# Changing a minibinder against a glycoside hydrolase family 5 protein

The target is a glycoside hydrolase family 5 domain-containing protein from Mesangiospermae, possibly just one domain of it.

Target sequence: MVKGAETVHAANPDVLVILSGLNFDKDLSFIQKRQVNVTFKEKLVFEAHWYGFTDGEAWVNGNPNQVCGQVAGNFMRTSGFLVNQGWPLFISEFGVDLRGTNINDNRYLNCFLTVAAEHDLDWALWTLVGSYYFRQGVVGMEEFYGILNWDWSQVRNLTFLNRISSLQLPFRGNTL

Starting binder: MIRIIFRINSPLSEIAEEVRKPLREIRRSLFGEDSEDFFDEFLMEHIRNSALLFRRSRERSYEVLLDFDFS

Computed backbone of the complex, before any changes:
């Protein structure tokens, strides 16, 4: 991966190179064992995914504050340490089923949003579209992680959008 | 694959309508100014991935990423 990044940068010095983690783009801990020695450190960005379902049954069984401490600690060990080392990191995917049927999604989401705010991370919500029509003329698939409904005419979950918008303005999220 | 990123400065409650504006522009660019609305559905059918990007330093704005795969 590092050698590939050097090749891309040598050919295109102004291009931002994004390095992805292991384990479905969740775990960047291999970077701690292997020093990243690139000639263009200012153009290198790391990315990670963070979904609640990758935390196993922790959100179901535990005290939410204790679980968040454990999950945030694991995030710092696997990806977040890069921020402390001065590397740019963003969360390239996070999300929940927007029908609101899983109460543990709120526990995950509160934790994620708090950690992202604490470390001033940029993040991308997966996903915008509410359906996939990539079939040969047959019935499409509904994507319940999608902000838009099936035909893109309406927002599926405005309450969710209001929650995530609070992090775009951190001083508002902690309004005095 | 074609990746398009555009910024929206409207409230998130209006995102459904605000996404349709750039989609119509893409349709017109690919299929002509007089192209029929069903080409919007054609574009929607070829979206492989999408995301809503937030940058914490920006107020009242967010970016939409759409990945089209016409293969």
């Amino acid at each position: 991966m590092v050698k590939g990044a050097e090749t891309v940068h040598a050919a295109n010095p102004d291009v931002l190179v994004i390095l992805s983690g292991l384990n479905f783009d969740k775990d960047l801990s291999f970077i701690q064992k292997r020093q990243v020695n690139v000639t263009f450190k200012e153009k290198l960005v790391f990315e990670a995914h963070w979904y609640g379902f990758t935390d196993g049954e922790a959100w179901v069984n535990g005290n939410p504050n204790q679980v968040c401490g454990q999950v945030a600690g694991n995030f710092m060990r696997t990806s977040g340490f890069l921020v402390n080392q001065g590397w740019p990191l963003f969360i390239s995917e996070f999300g929940v089923d927007l029908r609101g049927t899983n109460i543990n999604d709120n526990r995950y989401l509160n934790c994620f949003l708090t950690v992202a705010a604490e470390h001033d991370l940029d993040w991308a919500l997966w996903t915008l579209v509410g359906s996939y029509y990539f079939r040969q003329g047959v019935v499409g698939m509904e994507e319940f992680y999608g902000i838009l409904n099936w035909d893109w005419s309406q927002v599926r979950n405005l309450t969710f959008l209001n929650r995530i918008s609070s992090l775009q303005l951190p001083f508002r999220g902690n309004t005095l | 694959m074609i990746r398009i990123i555009f910024r929206i400065n409207s409230p998130l409650s209006e995102i459904a309508e605000e996404v349709r504006k750039p989609l119509r522009e893409i349709r017109r660019s690919l299929f002509g100014e007089d192209s029929e609305d069903f080409f919007d559905e054609f574009l929607m059918e070829h979206i492989r991935n999408s995301a809503l990007l937030f940058r914490r330093s920006r107020e009242r704005s967010y970016e939409v990423l759409l990945d089209f795969d016409f293969s």

Every structure and binding effect described here is computed, not measured.

## Trial 1

What does p.Phe54Pro do to the binder's second strand?

Prediction: Binding is much weaker, with no reliable pose, so the starting binder remains the parent sequence. Phe54 pairs its backbone with target Trp123 and packs against target Trp123, Ile164 and Gln168. Proline lacks an amide hydrogen and bends strands, which probably disrupts that pairing.

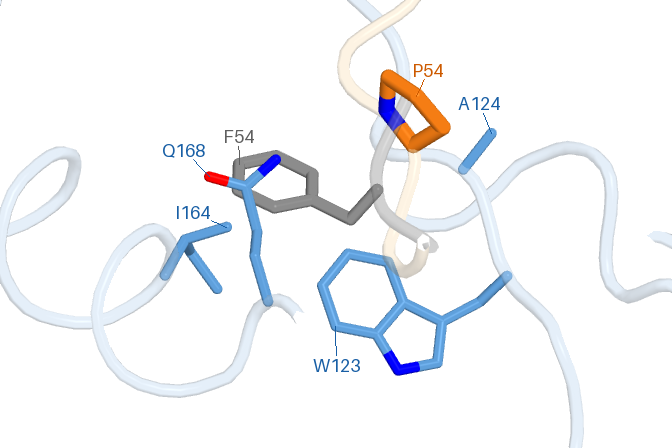
The p.Phe54Pro site with target Trp123, Ile164 and Gln168, showing the old side chain in gray, the new in orange and target residues in blue. The close-ups each come from a single predicted structure, whose polar contacts are dashed; a bond that most other predictions lack is treated as absent in the text.

## Trial 2

How does p.Ser50Trp + p.Ala51Arg + p.Glu59Val fare?

Prediction: Affinity falls sharply and the docking becomes uncertain, so the changes are dropped. Binder Ser50 hydrogen-bonds to target Thr127, Leu128 and Val129, whereas Ala51 only grazes the target and Glu59 makes no lasting contact. Replacing the small hydroxyl with a bulky indole is a plausible cause, though not an isolated one.

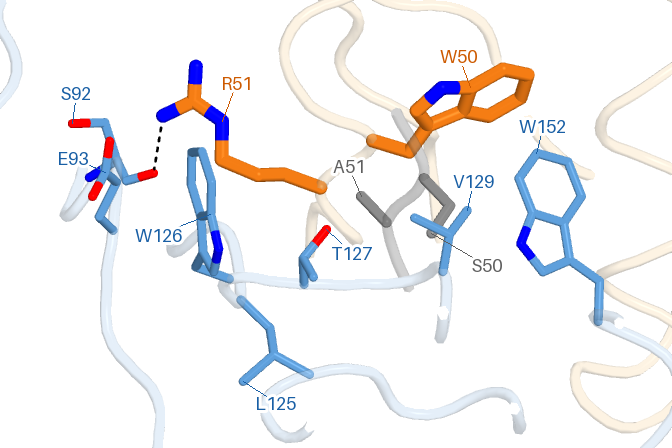
Changes p.Ser50Trp + p.Ala51Arg with target Leu125, Trp126, Thr127 and Val129.

## Trial 3

What follows from p.Arg58Val, in a binder loop?

Prediction: The variant scores far below the parent sequence, has no dependable pose and is discarded. Arg58 merely brushes target Gln168 and Leu169, so its contacts do not explain the loss.

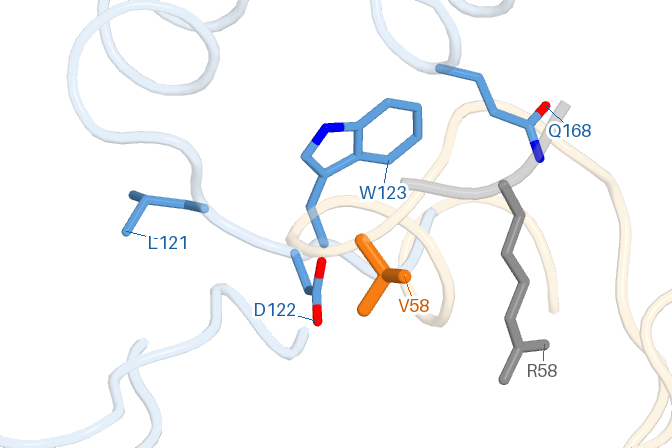
Change p.Arg58Val, overlaid on the parent pose, with target Trp123 and Gln168.

## Trial 4

What is the effect of p.Arg55Tyr, just past the second strand?

Prediction: Affinity is about the same, and the parent sequence stays. Binder Arg55 forms a salt bridge with target Asp122; in a shifted pose, Tyr55 instead packs and pairs its backbone with target Trp123. Binder Ala51 gains backbone bonds to target Thr127 and Leu128, while Asn49 and Ser50 lose hydrogen bonds. The gains and losses appear to cancel.

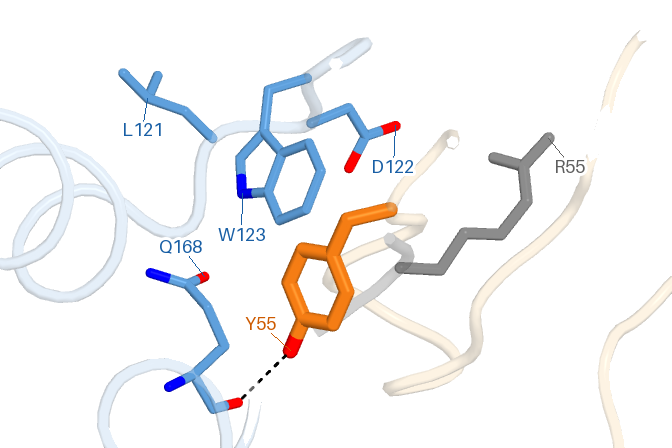
Change p.Arg55Tyr with target Asp122 and Trp123.

## Trial 5

How does the binder respond to p.Leu12Val + p.Arg58Leu + p.Glu59Trp?

Prediction: This is a much poorer predicted binder, without a settled pose, and it is not kept. Loop residue Leu12 rests on target Leu161, which the shorter valine may struggle to reach. The other changes put hydrophobic groups at charged loop positions with little target contact. Any of them could contribute.

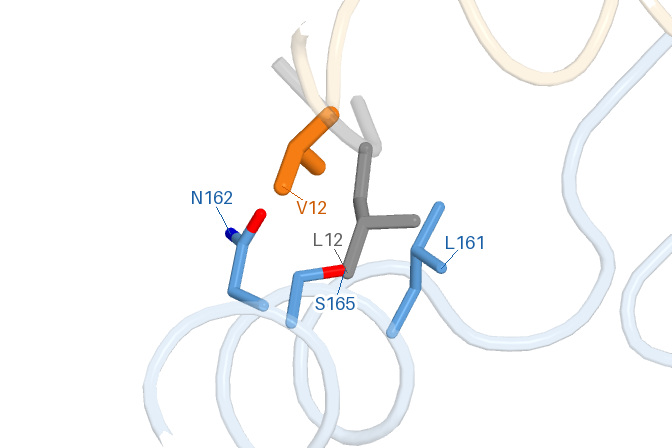
Change p.Leu12Val with target Leu161, Asn162 and Ser165.

## Trial 6

What happens with p.Ser13Glu, just before the first helix?

Prediction: Binding is essentially unchanged, and the parent sequence is retained. Both serine and glutamate pack against target Leu158, suggesting that this contact tolerates extra length and charge without benefiting from them.

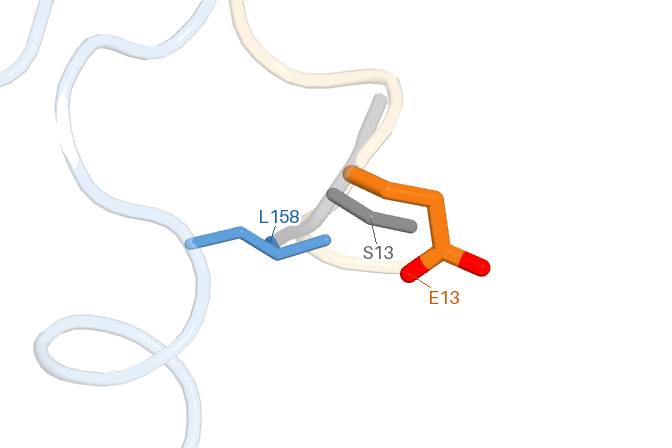
Change p.Ser13Glu with target Leu158.

## Trial 7

What does p.Leu12Met + p.Ala16Leu + p.Arg20Ile do in and beside the first helix?

Prediction: The set is expected to reduce affinity greatly, gives no trustworthy pose and is rejected. In the parent sequence, Leu12 touches target Leu161, Ala16 packs on target Gln154, and Arg20 hydrogen-bonds to the backbone of target Asp151. Leucine may crowd position 16, and isoleucine's side chain cannot hydrogen-bond, but these effects are not separated.

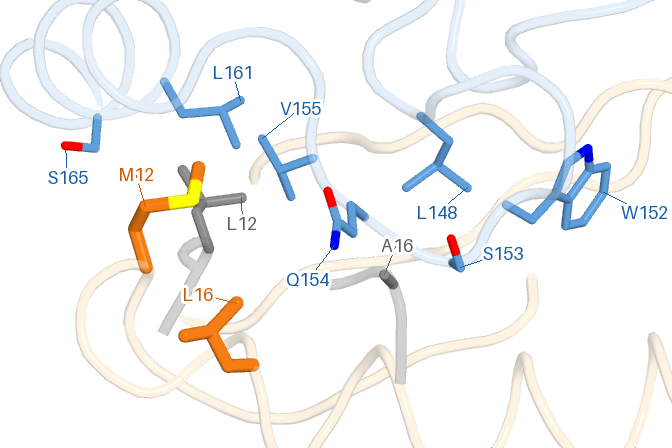
Changes p.Leu12Met + p.Ala16Leu, overlaid on the parent pose, with target Gln154 and Leu161.

## Trial 8

How does p.Phe54Gly, in the second strand, compare?

Prediction: Binding is stronger, and this variant becomes the parent sequence. Gly54 gives up the ring's packing but keeps the backbone pairing with target Trp123. Binder Leu52 now packs on that tryptophan, while Leu43 and Met44 gain contacts with target Trp152 and Asp151, respectively. Alongside the proline result, this suggests that the backbone matters here and that removing the ring lets the binder settle closer.

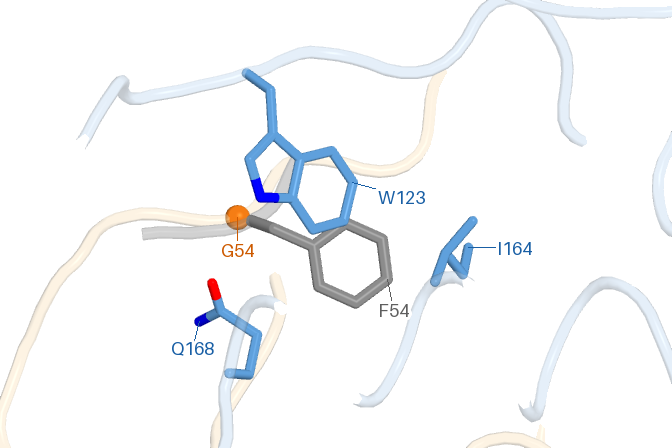
Change p.Phe54Gly with target Trp123, Ile164 and Gln168.

## Trial 9

What comes of p.Ala51Gln + p.Glu59Arg?

Prediction: Affinity rises, and both changes are carried forward. Where Ala51 hardly reaches the target, Gln51 hydrogen-bonds to the backbone of target Ser92 and packs on Leu125 and Trp126. Binder position 59, previously unengaged, gains a salt bridge to target Asp120, a hydrogen bond to the Leu167 backbone and packing on Gln168. Both longer side chains find polar partners, so either or both may help.

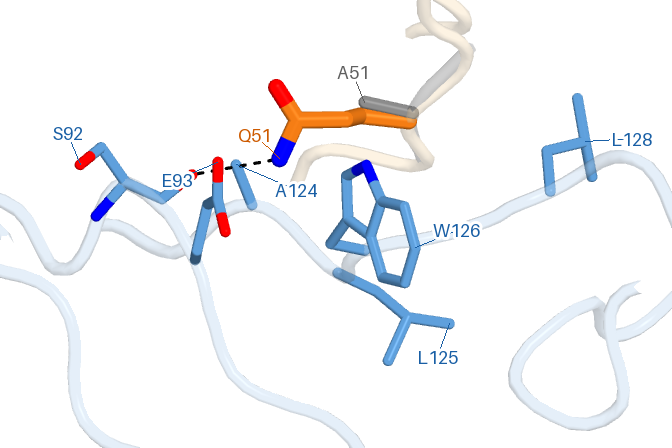
Change p.Ala51Gln with target Ser92, Leu125 and Trp126.

## Trial 10

Where does p.Leu12Met + p.Leu43Lys + p.Tyr62Phe leave the design?

Prediction: It scores far below the parent sequence, with no convincing pose, and is set aside. Binder Leu12 packs on target Leu161, Ile164 and Ser165, Leu43 skims target Trp152, and third-strand Tyr62 lies against target Trp123 and Gln168. Altered packing, a new charge in the second helix or the lost hydroxyl could each matter.

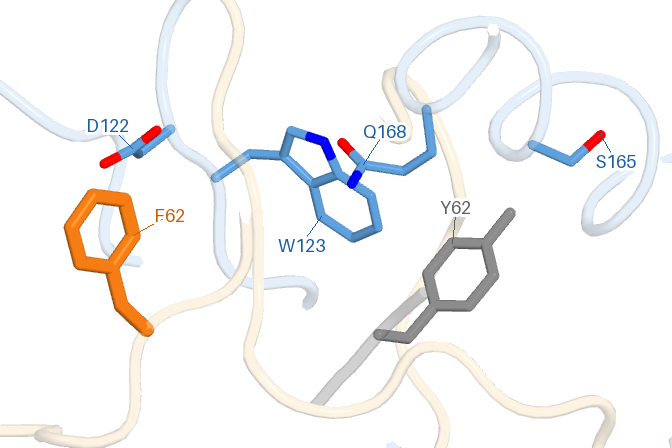
Change p.Tyr62Phe, overlaid on the parent pose, with target Trp123 and Gln168.

## Trial 11

What is the result of p.Ile15Tyr + p.Arg56Leu?

Prediction: Affinity falls steeply and the binder cannot be placed reliably, so neither change is kept. In the first helix, Ile15 packs on target Leu128, where tyrosine may be too large. Loop residue Arg56 forms a salt bridge with target Asp120, which leucine cannot do. Either could be responsible.

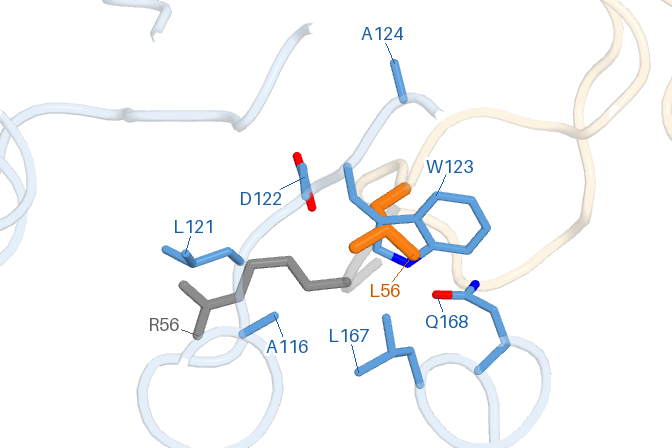
Change p.Arg56Leu, overlaid on the parent pose, with target Leu121, Asp122 and Leu167.

## Trial 12

How does p.Arg20Gln + p.Leu53Ser affect the binder?

Prediction: Binding is far weaker, with no well-defined pose, and the parent sequence stands. Binder Arg20 now only grazes target Trp152 and Ser153, while second-strand Leu53 packs on target Ala124. Small, polar serine may leave that nonpolar contact unfilled, although the change at position 20 could also contribute.

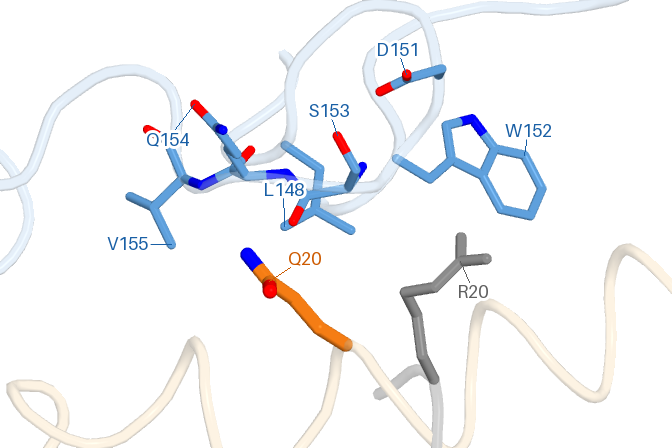
Change p.Arg20Gln with target Asp151, Trp152 and Ser153.

## Trial 13

What does p.Ser50Ala do in the second strand?

Prediction: The change is expected to reduce affinity and is not adopted. Ala50 keeps its backbone bonds to target Thr127 and Leu128 and still packs on Val129. It loses the hydroxyl's bonds to Thr127 and to the backbones of Leu128 and Val129. Because only this residue changes, that network is the likely reason serine does better.

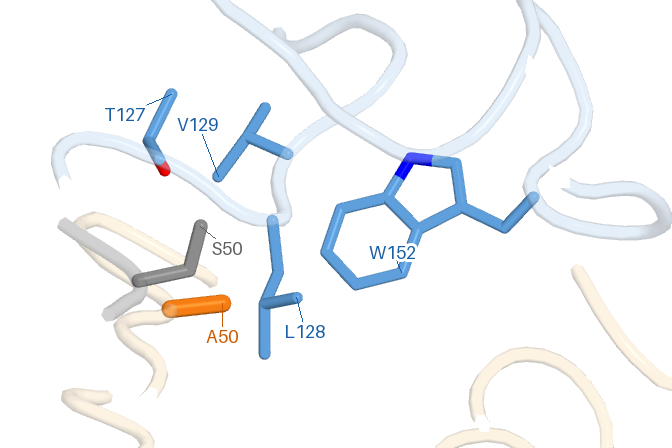
Change p.Ser50Ala with target Thr127, Leu128 and Val129.

## Trial 14

How does p.Tyr62Glu + p.Leu66Phe, in the third strand, perform?

Prediction: The variant is a far poorer predicted binder, its placement is uncertain, and it is dropped. Binder Tyr62 packs on target Trp123 and Gln168, whereas Leu66 scarcely reaches target Leu128. Trading an aromatic ring for a charge may cost packing, but added bulk at position 66 cannot be ruled out.

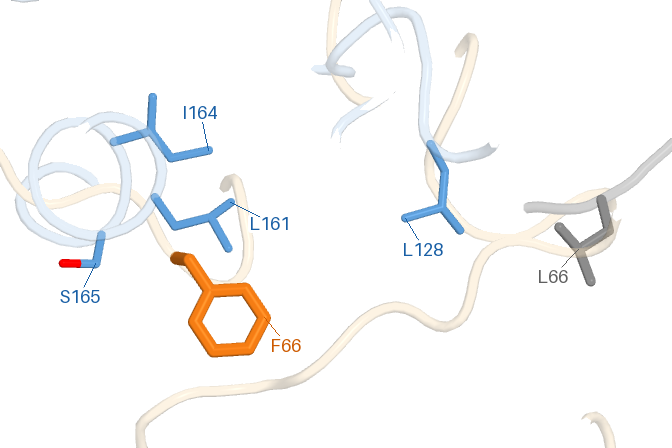
Change p.Leu66Phe, overlaid on the parent pose, with target Leu128, Leu161 and Ile164.

## Trial 15

What follows from p.Pro22Lys + p.Arg48Lys + p.Leu53Phe?

Prediction: Affinity rises, and the variant becomes the parent sequence. The changed residues keep their roles: position 22 makes no lasting contact, 48 brushes target Tyr132, and 53 packs on target Ala124. Elsewhere, binder Val19 gains packing on target Leu148 and Trp152, and Arg20 regains its bond to the Asp151 backbone, while Arg59 loses its salt bridge and hydrogen bond. Removing a proline may steady the first helix, but no change is tested alone.

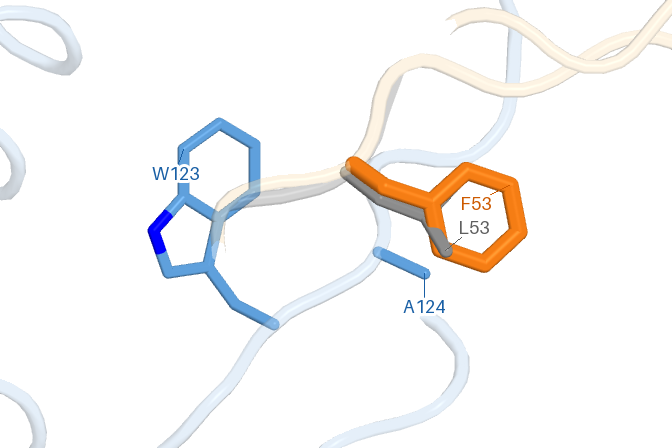
Change p.Leu53Phe with target Trp123 and Ala124.

## The best design

The best design carries p.Pro22Lys + p.Arg48Lys + p.Ala51Gln + p.Leu53Phe + p.Phe54Gly + p.Glu59Arg. Its predicted binding is much stronger than the starting binder's, and its interface is modelled with confidence.

Final binder: MIRIIFRINSPLSEIAEEVRKKLREIRRSLFGEDSEDFFDEFLMEHIKNSQLFGRRSRRRSYEVLLDFDFS

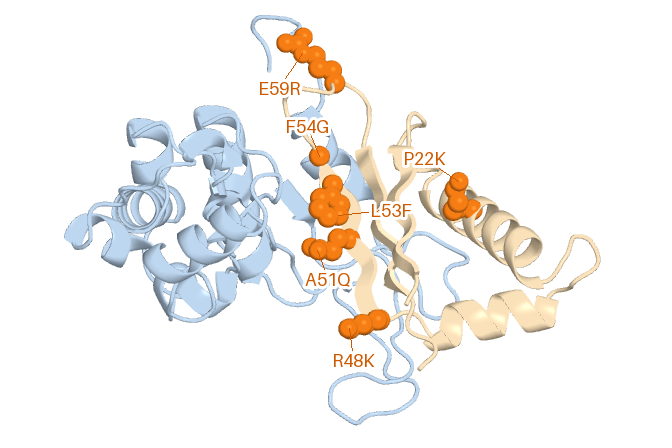
The final complex, with the target in pale blue, the binder in pale orange and side chains that differ from the start as orange spheres.

## What this target wants from a binder

The predictions favor a binder strand at positions 50–54 that pairs with target Trp123, Leu125 and Leu128. Single changes support serine's hydroxyl at 50 and glycine over phenylalanine at 54. Combined changes suggest a polar glutamine at 51, reaching target Ser92, and a large hydrophobic residue at 53, against target Ala124.

Around that strand, the models favor nonpolar packing: binder Leu12 on target Leu161, Ile15 on Leu128, and Val19, Leu23, Met44 and Ile47 around Trp152. Binder Tyr62 covers target Trp123, and Arg56 supplies a positive charge for target Asp120.

The predictions argue against proline at 54, removing the hydroxyl at 50, and valine at 58, despite that position's light contact. Replacing Leu12, Arg20, Arg56 or Tyr62 also looks risky, though that evidence comes only from combined changes.